Student: How does a nanobody grip a helical surface made largely of alanines and other small side chains, with little to bury and a few polar groups to satisfy? The target is an HMA domain-containing protein from Alphaproteobacteria.

Target: MCSCQKPSNATSQTVPTPSQSGLHFRVDDMTCGHCADTIKKAIETSVPGTTVNADPASKLVSVTGPADFAALKAIVTAAGYTPSASPVAA

Starting nanobody: QVQLQESGGGLVQPGGSLRLSCAASGRTDGIINMSWFRQAPGKEREFVAVAIVADDRTFYADSVQGRFTVSRDDAKNTVYLQMNSLKPEDTAVYYCAILLLISHHGLETYWGQGTQVTVSS

The predicted pose of the binder on its target:
């Protein structure tokens, strides 16, 4: 946990934010940064062009890019985690 | 261990077609996606196509969209890449890759040895 959870003290710089068509869902068994990295890798390699934010503290996974929720559920389940049955509000 | 065997590469004229195959054998339980990459001389390896095993969805790089089709045979753990309307720019070594779930939520990527595709008159 400790090495995966680095608080940022840098200004949150980003290039222009990409797509606004984000999907949000919960993964309650995402307990640490390693779990979050696993979910992120599974989604981003399966759906190129996506950007994934997975936060083990909030259990929230946010995905922007050309994915739909049915695909995200299938991918996260295949990676060994249990996504919420439906999207949630951001 | 997982072994990947690509086949189907070769020399083809512009406008022609080839079909690549990649068969996964060994411990293939837990494959998440199966994908194709390519590397042209002097360039970095670039994404070509991916098939999601848990879902029938596929995705393509913009440079091949509409010309290439990825498909898979679940019974054989085999992914195919049908390449149509080939251009000299498609000349590269094509690599198959799989993303595999291993114990305790670990993910590992396995790569094939590559198969040469040459598009030339």
């Amino acid at each position: 946990m400790c090495s995966c959870q680095k608080p940022s003290n840098a200004t949150s710089q980003t290039v222009p934010t990409p797509s606004q068509s984000g999907l949000h869902f919960r993964v309650d068994d995402m307990t640490c940064g390693h779990c979050a990295d696993t979910i992120k890798k599974a989604i981003e390699t399966s759906v190129p062009g996506t950007t994934v934010n997975a936060d083990p503290a909030s259990k929230l996974v946010s995905v922007t890019g050309p994915a739909d929720f049915a695909a995200l559920k299938a991918i996260v389940t295949a990676a060994g985690y249990t996504p919420s049955a439906s999207p949630v509000a951001a | 261990q997982v072994q990947l065997q690509e086949s189907g590469g070769g020399l083809v004229q512009p406008g022609g077609s080839l079909r690549l195959s990649c068969a996964a054998s060994g411990r293939t339980d837990g494959i998440i996606n199966m994908s194709w990459f390519r590397q042209a001389p002097g360039k970095e390896r670039e994404f070509v196509a991916v098939a999601i095993v848990a879902d029938d969805r596929t995705f393509y790089a913009d440079s091949v969209q509409g010309r290439f089709t990825v498909s898979r045979d679940d019974a054989k753990n085999t992914v195919y890449l049908q390449m149509n309307s080939l251009k000299p720019e498609d000349t590269a070594v094509y690599y198959c890759a799989i993303l595999l779930l291993i114990s305790h939520h670990g993910l590992e990527t396995y790569w094939g040895q590559g198969t040469q595709v040459t598009v030339s008159s």

Tutor: All structures and binding effects here are computed, not measured. Numbering runs sequentially along each chain, not by an antibody scheme.

Student: Take isoleucine in place of the binder's Asp55, which rests on target Ala74 from CDR2, and aspartate in place of Gly106, which has no steady contact from CDR3.

Tutor: Predicted binding is greatly improved, making this the running best. Ile55 covers target Ala70, Ala71 and Ala74, while Asp106 hydrogen-bonds to target His34. Either could contribute.

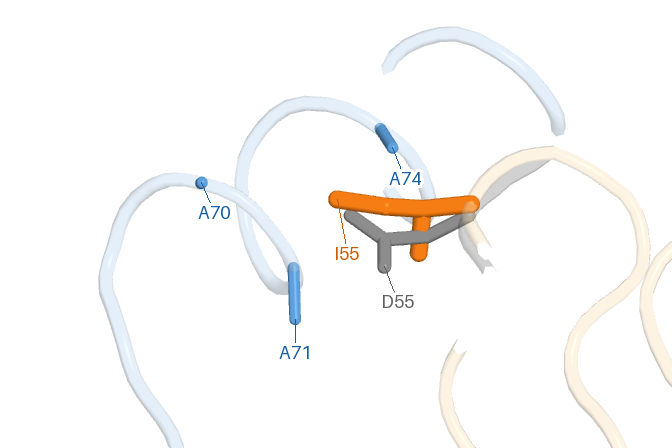
Isoleucine in place of Asp55 near Ala70, Ala71 and Ala74, with the old side chain gray, the new orange and target residues blue. Only one of the repeated predictions is pictured each time, with dashes for its possible hydrogen bonds; only those that persist from model to model count as bonds in the text.

Student: What about valine in place of Ala54, arginine in place of Leu101, glutamine in place of His104 and isoleucine in place of Leu107? On the target, Ala54 touches Ala74, Leu101 touches Ala79, His104 nothing steadily, and Leu107 Thr38, Lys41 and Ala42.

Tutor: This variant is predicted to bind more tightly, and all four carry forward. Val54 adds target Ala78 and Ile107 adds Ala79, whereas Arg101 and Gln104 only graze the surface. Binder Thr109 gains a hydrogen bond to target Lys41. Fuller alanine coverage may help, though no substitution is isolated.

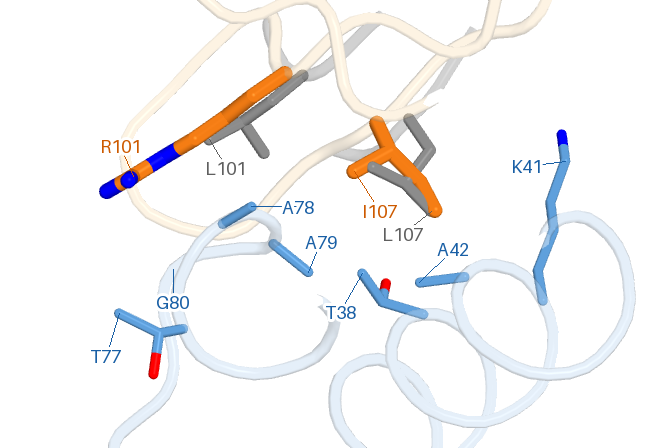
Isoleucine in place of Leu107 and arginine in place of Leu101, near target Thr38, Lys41, Ala42 and Ala79.

Student: And aspartate back in place of Ile55, which covers three target alanines?

Tutor: Predicted binding is reduced, so isoleucine stays. Aspartate reaches only target Ala71; these methyl groups probably suit a hydrocarbon better than a charge.

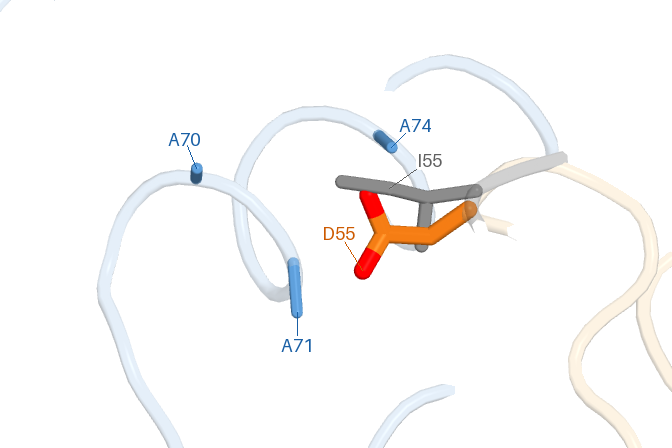
Aspartate in place of Ile55 near target Ala70, Ala71 and Ala74.

Student: Threonine in place of Val50, which lies against target Pro48?

Tutor: The model makes binding much less likely. Thr50 merely brushes target Thr45, Ser46 and Pro48, and the bond to Lys41 disappears. The shapes are similar, so the likely cost is a hydroxyl where the proline ring favors a methyl.

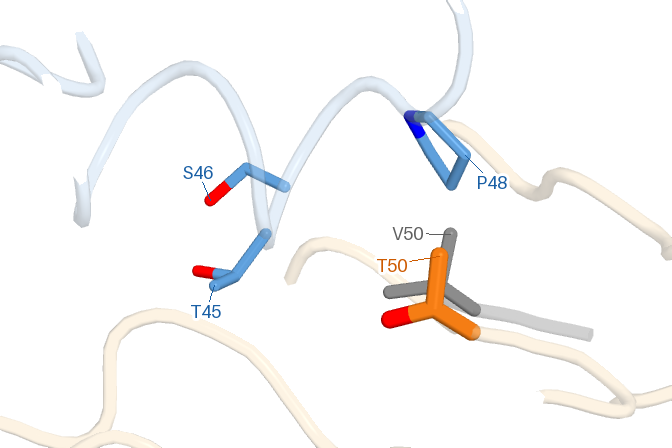
Threonine in place of Val50 near target Thr45, Ser46 and Pro48.

Student: Consider proline in place of Asn33, leucine in place of Ile52, leucine in place of Arg101 and valine in place of Ile107. On the target, Asn33 hydrogen-bonds to Thr45 and Ser46, Ile52 touches Ser46 and Ile75, Arg101 skims Thr77 through Gly80, and Ile107 spans Thr38, Lys41, Ala42 and Ala79.

Tutor: The variant is predicted to bind more weakly. Leu52 keeps its partners and Leu101 meets target Ala79, but Pro33 cannot donate hydrogen bonds, and the shorter Val107 loses Ala42 and Ala79. Either loss could matter.

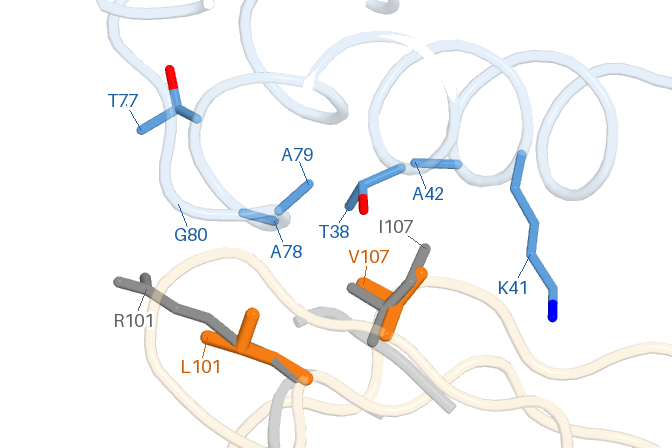
Valine in place of Ile107 and leucine in place of Arg101, near target Thr38, Lys41, Ala42 and Ala79.

Student: What of leucine in place of Ile52 alone, at target Ser46 and Ile75?

Tutor: Predicted binding is essentially unchanged, and Ile52 stays. Leucine touches the same pair, suggesting that the previous loss comes from the other substitutions.

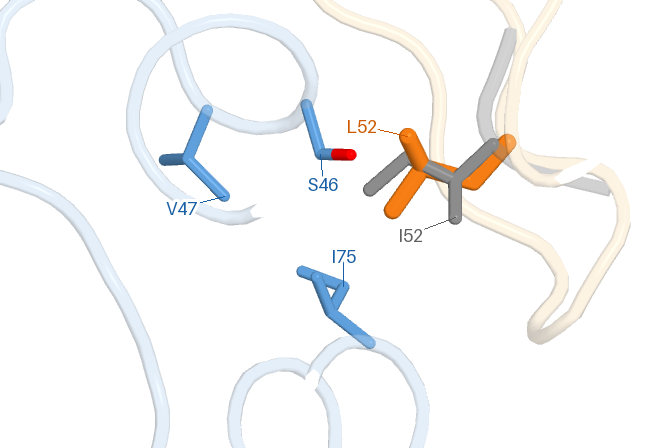
Leucine in place of Ile52 near target Ser46, Val47 and Ile75.

Student: Take phenylalanine in place of Ile55, tyrosine in place of Phe59, phenylalanine in place of His105 and methionine in place of Ile107. Ile55 and Ile107 sit as before, Phe59 touches target Val47 and Pro48, and His105 packs and hydrogen-bonds at target Gly80 and Tyr81.

Tutor: Predicted binding is sharply reduced. Three positions keep their partners, but Phe105 loses those hydrogen bonds, touching target Met1, Cys2 and Tyr81 and bonding through its backbone to His34. Losing histidine's polar ring is one possible cause.

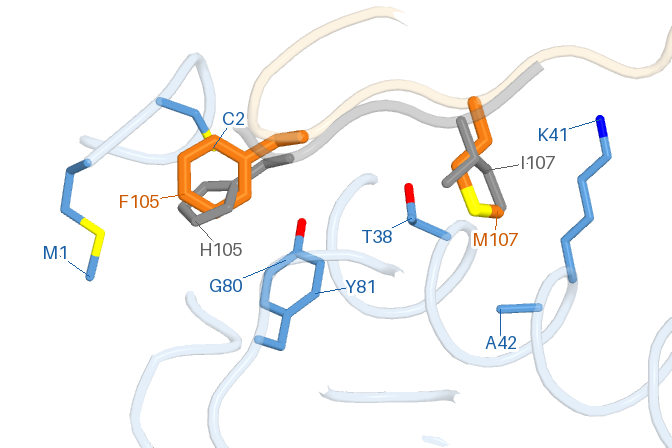
Phenylalanine in place of His105 and methionine in place of Ile107, near target Met1, Cys2, Lys41, Gly80 and Tyr81.

Student: Suppose leucine in place of Ile52, glutamine in place of Arg57, serine in place of Asp106 and methionine in place of Ile107? Both isoleucines pack as before, Arg57 forms a salt bridge with target Asp68, and Asp106 bonds to target His34.

Tutor: This is much less likely to bind, by the model. Leu52 and Met107 keep their partners, but Gln57 hardly reaches Asp68 and Ser106 has no steady contact. The lost polar links may matter, as may methionine.

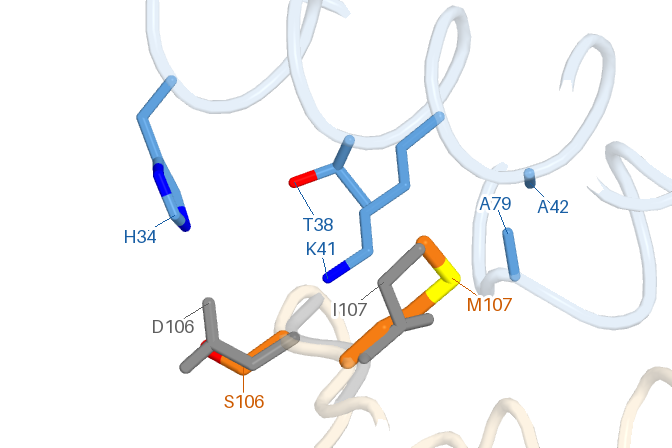
Methionine in place of Ile107 and serine in place of Asp106, near target His34, Thr38, Lys41, Ala42 and Ala79.

Student: Tyrosine in place of Ile52, by target Ser46 and Ile75, with lysine in place of the lightly touching Arg101?

Tutor: Binding becomes far less likely, and the model finds no reliable arrangement for the complex. Tyrosine may be too bulky, but there are no dependable contacts to confirm that.

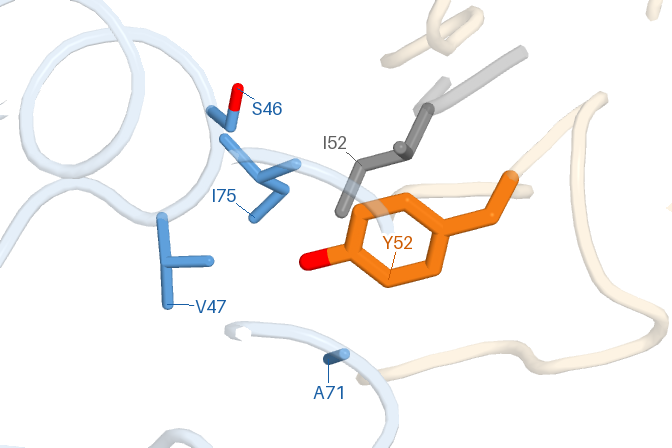
Tyrosine in place of Ile52 near target Ser46, Val47, Ala71 and Ile75.

Student: Threonine in place of Gln104, which grazes target Ala79 and Gly80?

Tutor: Predicted binding is about the same, so Gln104 stays. Threonine is equally peripheral, which probably explains it.

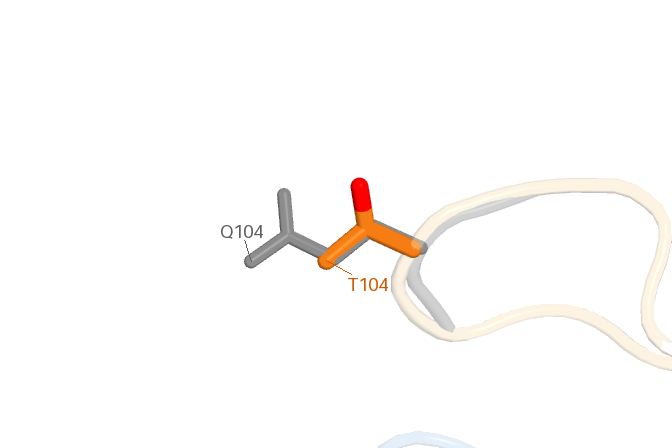
Threonine in place of Gln104, with no target residue close enough to draw.

Student: How about alanine in place of Arg101, arginine in place of His105, histidine in place of Asp106 and aspartate in place of Thr109? Arg101 skims the target, and the others bond to its Gly80 and Tyr81, His34, and Lys41, respectively.

Tutor: The variant is predicted to bind more weakly. Arg105 and Asp109 form salt bridges with target Asp29 and Lys41, but His106 has no steady contact and Ala101 only brushes Ala78. Exposed charge pairs may not repay the lost bonds to His34 and Gly80.

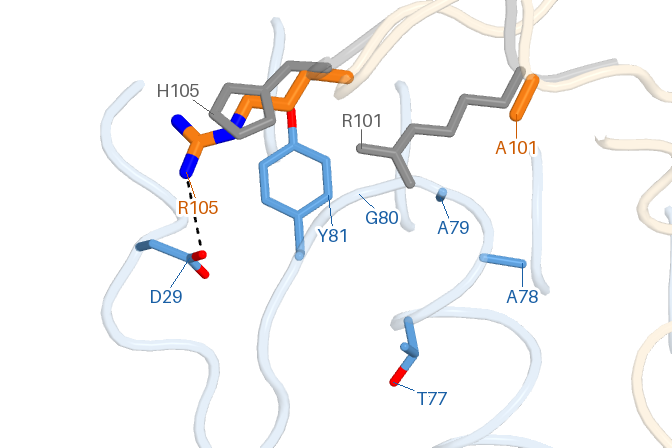
Arginine in place of His105 and alanine in place of Arg101, near target Asp29, Ala78, Gly80 and Tyr81.

Student: Leucine in place of Ile32, which rests on target Ala78 and Ala79 from CDR1, with methionine in place of Ile107 and its contacts at Thr38, Lys41, Ala42 and Ala79?

Tutor: Predicted binding is greatly reduced. Leu32 keeps both alanines and Met107 loses only Lys41, so contacts explain little. Every variant with Met107 so far fares much worse, though none isolates it.

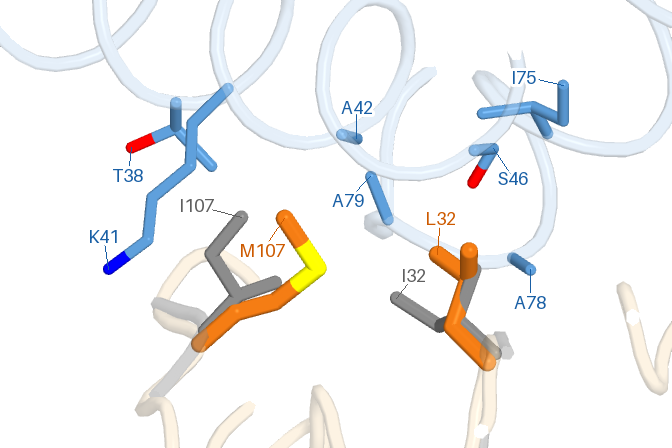
Methionine in place of Ile107 and leucine in place of Ile32, near target Lys41, Ala42, Ala78 and Ala79.

Student: Phenylalanine in place of Leu99, which touches target Ala42, and proline in place of neighboring Ile107, which shares that contact?

Tutor: The pair is predicted to bind far more weakly. Phe99 adds target Lys41, but Pro107 retains only Thr38, and the hydrogen bonds to Gly80 and Lys41 vanish. Proline may distort CDR3, or phenylalanine may crowd it.

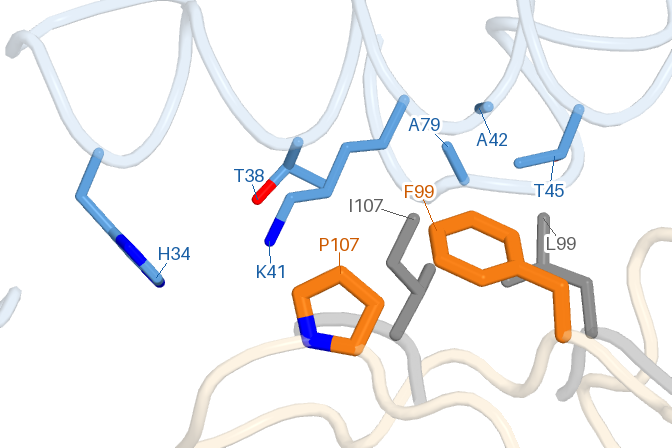
Proline in place of Ile107 and phenylalanine in place of Leu99, near target Thr38, Lys41, Ala42 and Ala79.

Student: Threonine in place of Ile52, against target Ser46 and Ile75?

Tutor: Predicted binding is improved, giving a new running best. Thr52 hydrogen-bonds to the backbone of target Ser46, while binder Ile55 shifts from Ala70 and Ala74 onto Ile75. Neither isoleucine nor leucine can make that bond, which probably explains the gain.

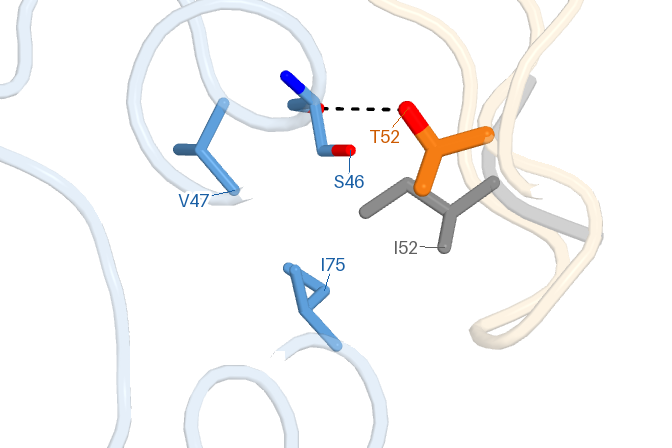
Threonine in place of Ile52 near target Ser46, Val47 and Ile75.

Student: Glutamate in place of Thr109, which hydrogen-bonds to target Lys41?

Tutor: Predicted binding barely changes, so Thr109 stays. Glu109 packs against the lysine and forms a salt bridge, perhaps just trading one polar link for another.

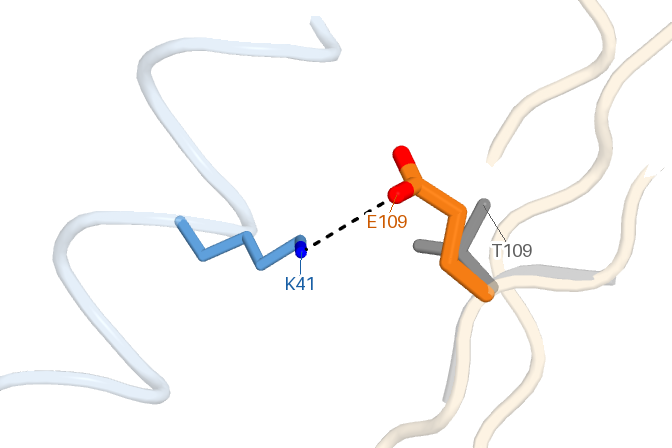
Glutamate in place of Thr109 beside target Lys41.

Student: Lysine in place of Arg57, which now scarcely reaches target Asp68?

Tutor: Predicted binding is effectively unchanged, and Arg57 stays. Lysine makes no steady contact, but there is apparently little to lose.

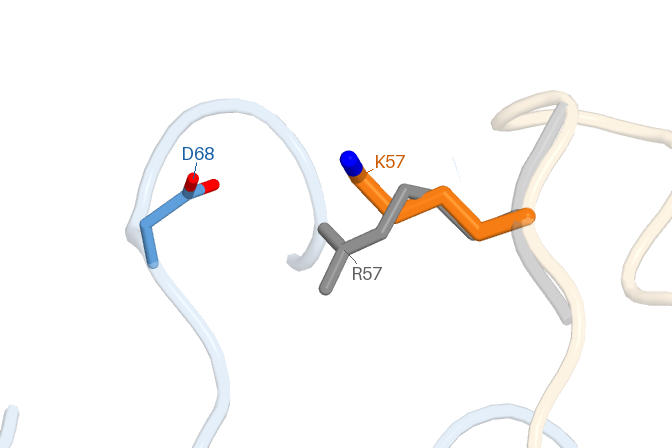
Lysine in place of Arg57 near target Asp68.

Student: Tyrosine in place of Ile32, over target Ala78 and Ala79?

Tutor: Binding is much less likely, by the model, although Tyr32 adds target Ile75 and hydrogen-bonds to both alanine backbones. Binder Leu99 loses Ala42, Arg101 loses Gly80 and Ile107 loses Ala79, suggesting that the ring displaces CDR3.

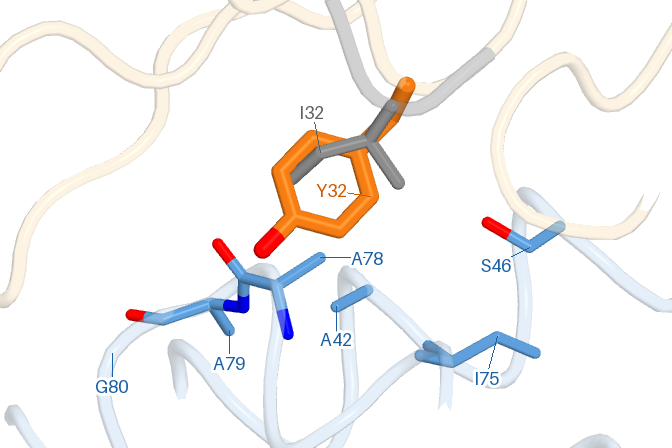
Tyrosine in place of Ile32 near target Ala42, Ile75, Ala78, Ala79 and Gly80.

Student: Which design is best overall?

Tutor: The variant with Thr52, which also carries Val54, Ile55, Arg101, Gln104, Asp106 and Ile107. It is predicted to bind far more tightly than the start, with a confidently modelled interface.

Final nanobody: QVQLQESGGGLVQPGGSLRLSCAASGRTDGIINMSWFRQAPGKEREFVAVATVVIDRTFYADSVQGRFTVSRDDAKNTVYLQMNSLKPEDTAVYYCAILLRISQHDIETYWGQGTQVTVSS

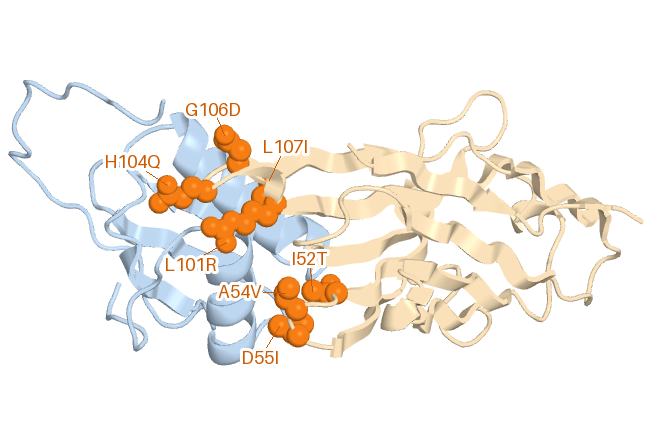
The final complex, with the target pale blue, the binder pale orange and side chains that differ from the start as orange spheres.

Student: What does this target want from a binder?

Tutor: The predictions favor compact hydrocarbons on its small nonpolar groups: binder Ile32 on target Ala78 and Ala79, Val50 on Pro48, Ile55 on Ala71 and Ile75, and Ile107 across Thr38, Lys41, Ala42 and Ala79. They favor a small hydrogen-bonding side chain at binder position 52, facing the backbone of target Ser46. Binder Asn33, His105 and Asp106 supply further hydrogen bonds that seem worth keeping, though none is tested alone. Positions 57, 104 and 109 tolerate the single substitutions tried.

The predictions disfavor threonine at binder position 50, aspartate at 55 and tyrosine at 32 and, less certainly, tyrosine at 52 or replacing Ile107. Extra salt bridges and contacts do not by themselves improve predicted binding.